# An antibody Fv against rubredoxin

The starting design is an antibody Fv that sits mainly on the loops of a Rhodocyclales rubredoxin, gripping with CDR-H2, H3, L1 and L3.

Target: MSSVSVAASLPVPPFARRKNGLLERWVCSRCGYVYDGHAGEPRSQIPPDTAFETLPASWHCPHCAAEKRYFFL

Starting design: VH: QVQLKESGPGLVAPSQSLSITCTVSGFSLTDYAVHWVRQPPGKGLEWLGVIWKGGNKLYNSALMSRVSISKDNSKSQVFLKMKSLQTDDTAMYYCARGKVPTPDSPGTMDYWGQGTSVTVSS VL: QAVVTQESALTTSPGETVTLTCRSSTGDVEDDIDANWVQEKPDHLFTGLIGGTTNRAPGVPARFSGSLIGDKAALTITGAQTEDEAIYFCALLVEKHWVFGGGTKLTVL

Numbering is sequential along each chain. Heavy-chain W52 covers target residues S29 to G32, while light-chain E30 and D34 form salt bridges with target R69 and R30, respectively. All structures and binding effects here are computed and would need experimental confirmation. Each round alters the parent, the best design so far.

## Target S29 and the interface rim

Is heavy-chain L58->Y + light-chain L93->V + K96->V likely to make the binder stickier? L58 touches target V27 and S29; L93 meets S29, R30 and Y70; K96 meets F72. No, likely far less sticky. No reliable pose emerges, and the three changes cannot be judged separately.

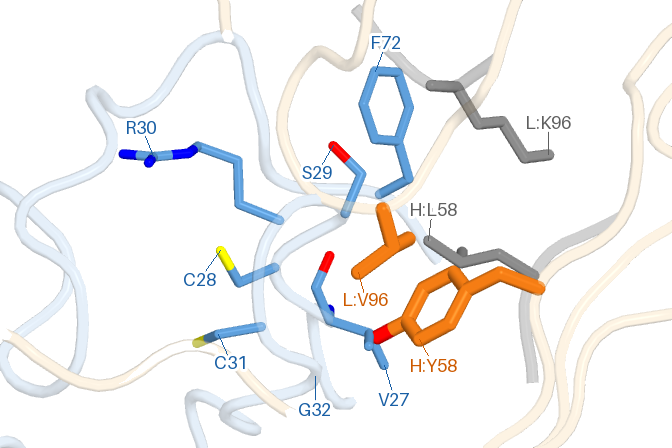
Heavy-chain L58->Y and light-chain K96->V overlaid on the parent's pose near target V27, S29 and F72, with old side chains gray, new ones orange and target residues blue. The close-ups each come from a single predicted structure, whose polar contacts are dashed; the description keeps to bonds found in a majority of the models.

Evaluate light-chain D28->A + D32->G: better binder, worse, or equivalent? D28 has no steady contact, and D32 grazes target R30, A66, R69 and Y70. Better, by prediction, and this becomes the parent. Neither replacement holds the target, but heavy-chain N56 gains a hydrogen bond to target G32's backbone, and heavy-chain P103 reaches A65. The loop may settle differently with fewer acidic residues.

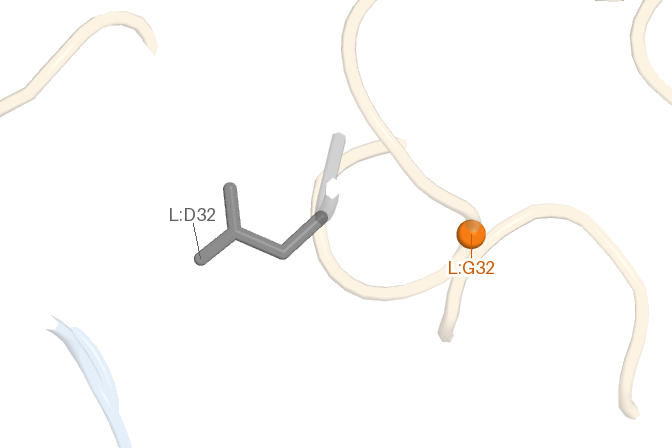
Light-chain D32->G, with the old binder overlaid on the new pose and no target residue close enough to draw.

May I ask whether heavy-chain L58->I + light-chain I33->V is bad news for binding? L58 rests against target V27 and S29, and I33 brushes R30. Yes, predicted bad news. I58 keeps both partners and V33 brushes Y70, but the new N56 hydrogen bond and light-chain E30's salt bridge disappear, which may explain the decline.

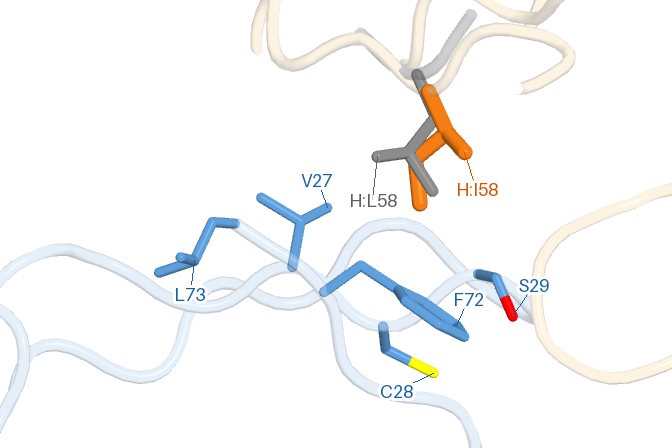
Heavy-chain L58->I beside target V27, S29 and F72.

Is heavy-chain N56->L + P103->N + light-chain E95->Y likely to tighten binding? N56 hydrogen-bonds to target R25 and G32 and touches V34; P103 lies against H63, C64 and A65; E95 bonds through backbone to S29 and touches F72. No, likely weaker. N103 bonds to the target backbone at P62, H63 and A65, and Y95 adds R69 and Y70, but L56 touches only V27. Leucine's inability to make side-chain hydrogen bonds may outweigh the gains.

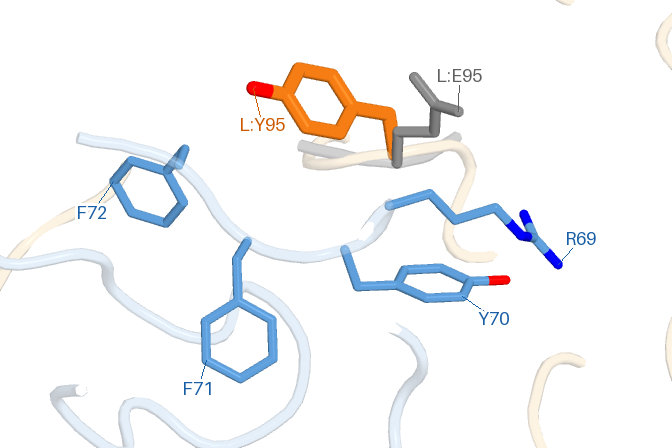
Light-chain E95->Y beside target R69, Y70 and F72.

How does heavy-chain D31->S + G98->M compare: better, worse, or equivalent? Neither original residue steadily touches the target. It is a better predicted binder and becomes the parent. The replacements make no steady contact either; heavy-chain N56 gains target V27 while P103 loses A65. The contacts do not explain the gain.

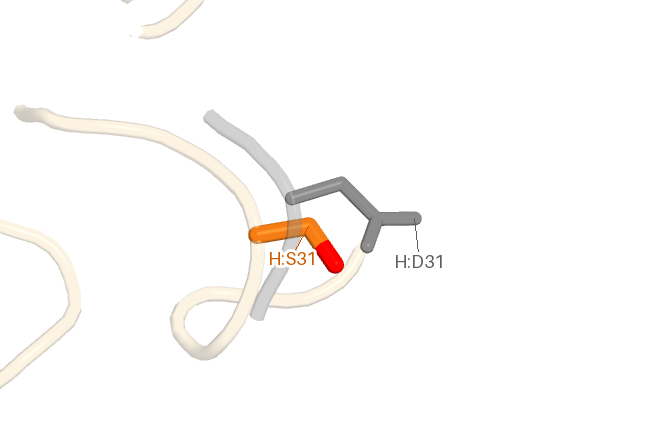
Heavy-chain D31->S, with no target residue close enough to draw.

## Around target R30 and C31

Would heavy-chain P101->Y + T102->I be bad news for binding? P101 sits against target R30 and C31, and T102 skims H63 and C64. Yes, binding is predicted to weaken. Neither replacement keeps steady contact, and heavy-chain W52 loses R30. Proline's rigid ring may hold this loop against the target.

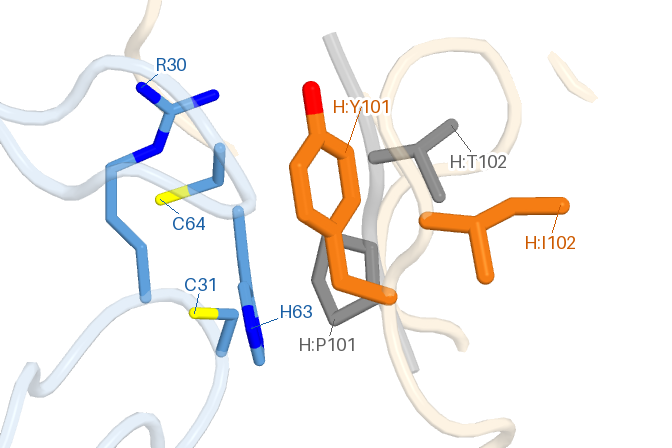
Heavy-chain P101->Y and T102->I near target R30, C31, H63 and C64.

Is heavy-chain W52->F + P101->K likely to make the binder stickier? W52 spans target S29 to G32, and P101 meets R30 and C31. No, likely less sticky. F52 trades R30 for V27. K101 keeps proline's partners and adds C64, but brings a positive charge close to R30, so repulsion is a plausible cause.

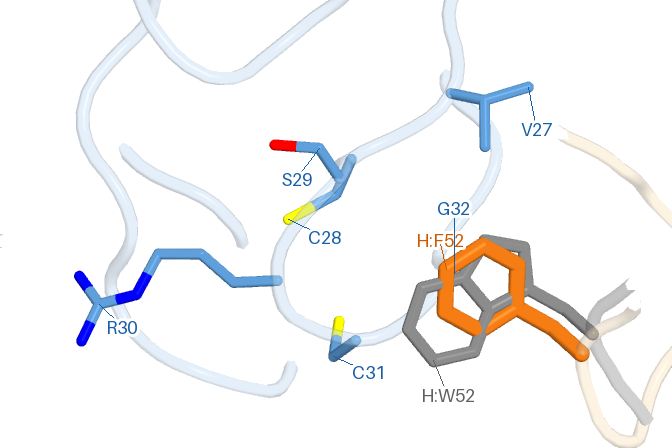
Heavy-chain W52->F beside target V27 and S29 to G32.

Evaluate heavy-chain V100->I + P103->F + light-chain L93->Y: better, worse, or equivalent? V100 touches target C31, P103 touches C64, and L93 meets S29, R30 and Y70. Far worse, by prediction, with no dependable pose. All three side chains grow, so crowding is possible.

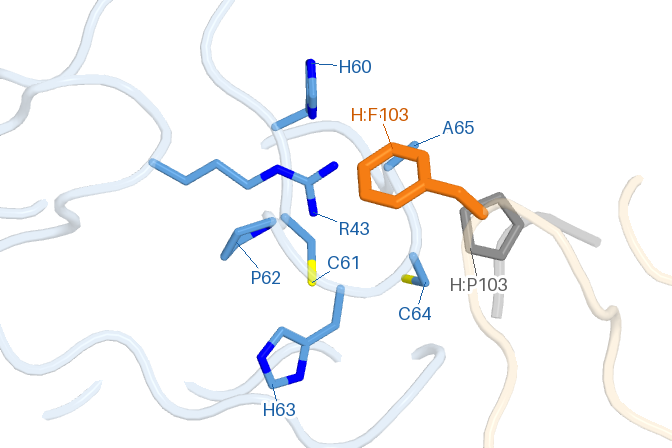
Heavy-chain P103->F near target H63, C64 and A65.

May I ask whether light-chain E30->N + I33->R + D34->R spells trouble? E30 pairs with target R69 and D34 with R30; both hydrogen-bond to Y70, and I33 leans on R30. Yes, predicted binding is worse. N30 loses steady contact, R34 only grazes Y70, and R33 presses its positive charge against target R30. Both salt bridges vanish, suggesting that this basic patch needs acidic partners.

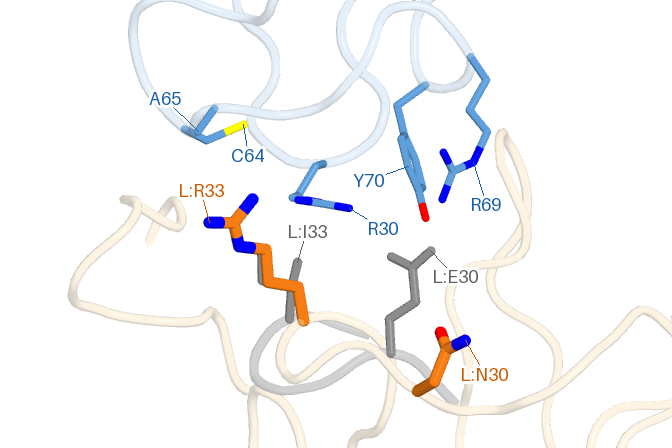
Light-chain I33->R and E30->N near target R30, R69 and Y70.

## The surface by target V27 and F72

Is heavy-chain W52->F + K57->T + M109->F likely to strengthen binding? W52 covers target S29 to G32, while K57 and M109 have no steady contacts. Yes, likely stronger, and this becomes the parent. F52 again exchanges R30 for hydrophobic V27, and T57 and F109 make no steady contact. No single change can be credited, but the result points toward K101 as the earlier liability.

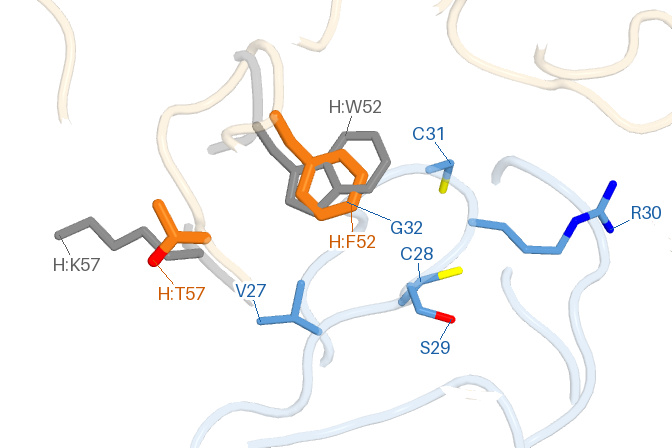
Heavy-chain W52->F and K57->T, with target V27 and S29 to G32.

Is heavy-chain F52->Y + L58->P better, worse, or equivalent? Both original residues touch target V27 and S29, and F52 also covers C31 and G32. It is predicted to be far worse and cannot be placed reliably. Proline removes a backbone hydrogen-bond donor and may distort CDR-H2, though its effect is not isolated.

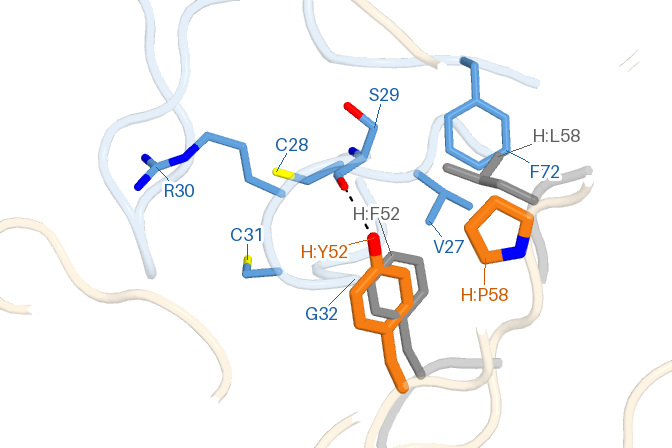
Heavy-chain F52->Y and L58->P near target V27, S29, C31 and F72.

Would heavy-chain P103->Y + light-chain L93->V + K96->Y be bad news? P103 touches target C64 and A65, L93 meets R30 and Y70, and K96 meets F72. Yes, very bad news for predicted binding. The pose is again uncertain, as in both earlier rounds that replace L93, although other changes accompany it every time.

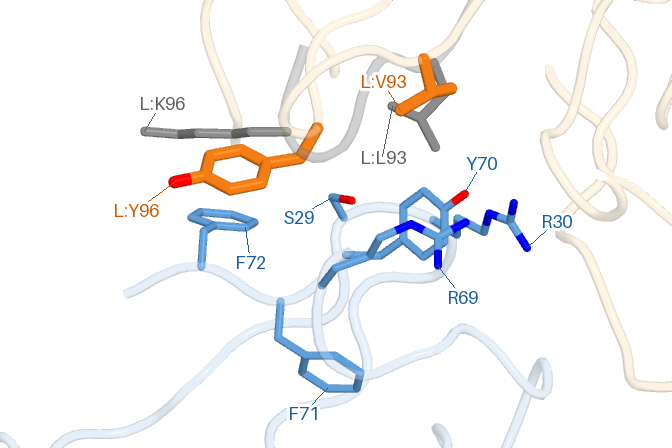
Light-chain K96->Y and L93->V near target R30, Y70 and F72.

Is heavy-chain F52->Y + T102->M likely to make the binder stickier? F52 covers target V27, S29, C31 and G32, while T102 skims H63 and C64. No, likely far less sticky. Y52 hydrogen-bonds to S29's backbone but swaps V27 for F72, and M102 just brushes C64. Heavy-chain L58 also moves to F72, leaving V27 and S29, and N56 loses V34. This shift off the target's strands may be the cost.

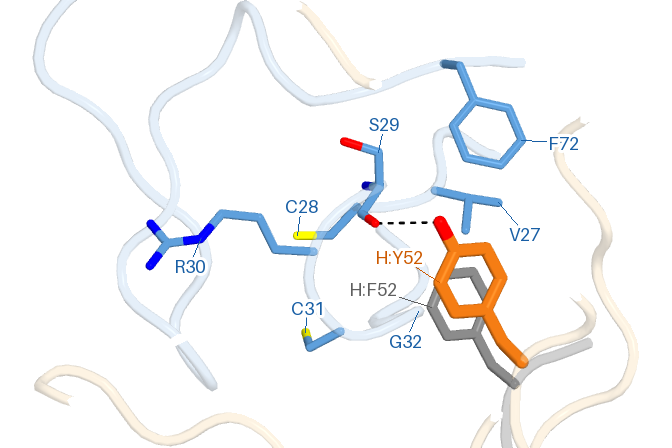
Heavy-chain F52->Y among target V27, S29, C31 and F72.

Evaluate heavy-chain F52->Y + light-chain E95->M: better, worse, or equivalent? F52 has the same four partners, and E95 bonds through backbone to target S29 and touches F72. About equivalent, by prediction, so the parent stays. Y52 keeps all four and adds the S29 hydrogen bond; M95 keeps glutamate's contacts and adds R69. Tyrosine can apparently fit, so it alone is unlikely to explain the earlier drops.

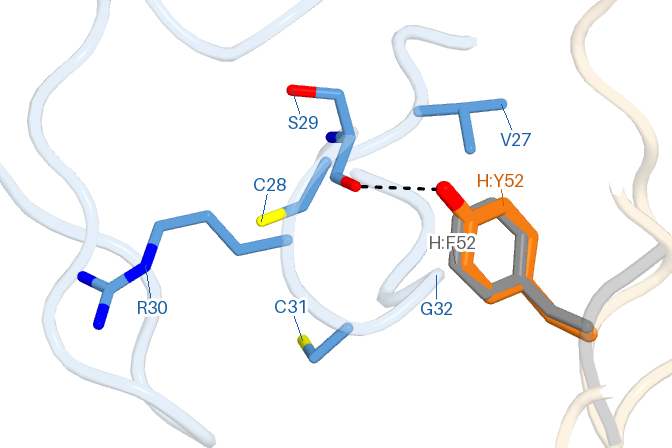
Heavy-chain F52->Y beside target V27, S29, C31 and G32.

May I ask whether heavy-chain N56->E + light-chain K96->V hurts binding? N56 touches target V27 and V34, and K96 touches F72. Yes, it is expected to hurt. E56 keeps both valines and V96 adds S29 and Y70, but heavy-chain F52 and L58 slide from V27 to F72. That slip, or a charge beside hydrophobic valines, may be responsible.

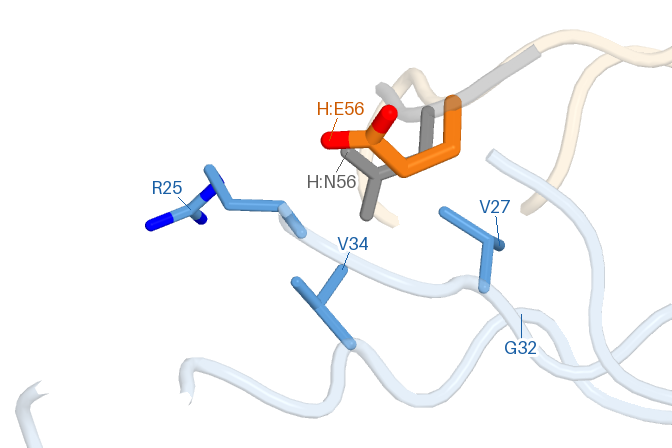
Heavy-chain N56->E near target R25, V27, G32 and V34.

## What this target wants

The best design carries heavy-chain D31->S + W52->F + K57->T + G98->M + M109->F and light-chain D28->A + D32->G. It is predicted to bind far better than the start, with moderate confidence in its modelled interface.

Final design: VH: QVQLKESGPGLVAPSQSLSITCTVSGFSLTSYAVHWVRQPPGKGLEWLGVIFKGGNTLYNSALMSRVSISKDNSKSQVFLKMKSLQTDDTAMYYCARMKVPTPDSPGTFDYWGQGTSVTVSS VL: QAVVTQESALTTSPGETVTLTCRSSTGAVEDGIDANWVQEKPDHLFTGLIGGTTNRAPGVPARFSGSLIGDKAALTITGAQTEDEAIYFCALLVEKHWVFGGGTKLTVL

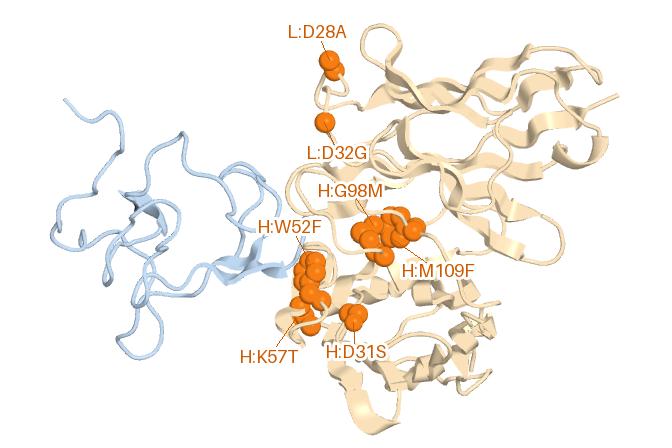
The final complex, with the target pale blue, the binder pale orange and side chains differing from the start as orange spheres.

On the heavy chain, the predictions favor an aromatic ring at 52, with neutral N56 and aliphatic L58, over target V27 and its neighbors. They favor compact V100, P101 and P103 against target C31 and C64. On the light chain, they favor acidic E30 and D34 facing target R69 and R30, leucine at 93 against R30 and Y70, and K96 beside F72. Light-chain position 95 bonds through its backbone and appears more tolerant.

The gains come mostly from combinations at positions with little direct contact. The predictions disfavor positive charge near target R30, bulky aromatics at heavy-chain 101 or 103, and changes that pull CDR-H2 off target V27, though each lesson rests on changes made together.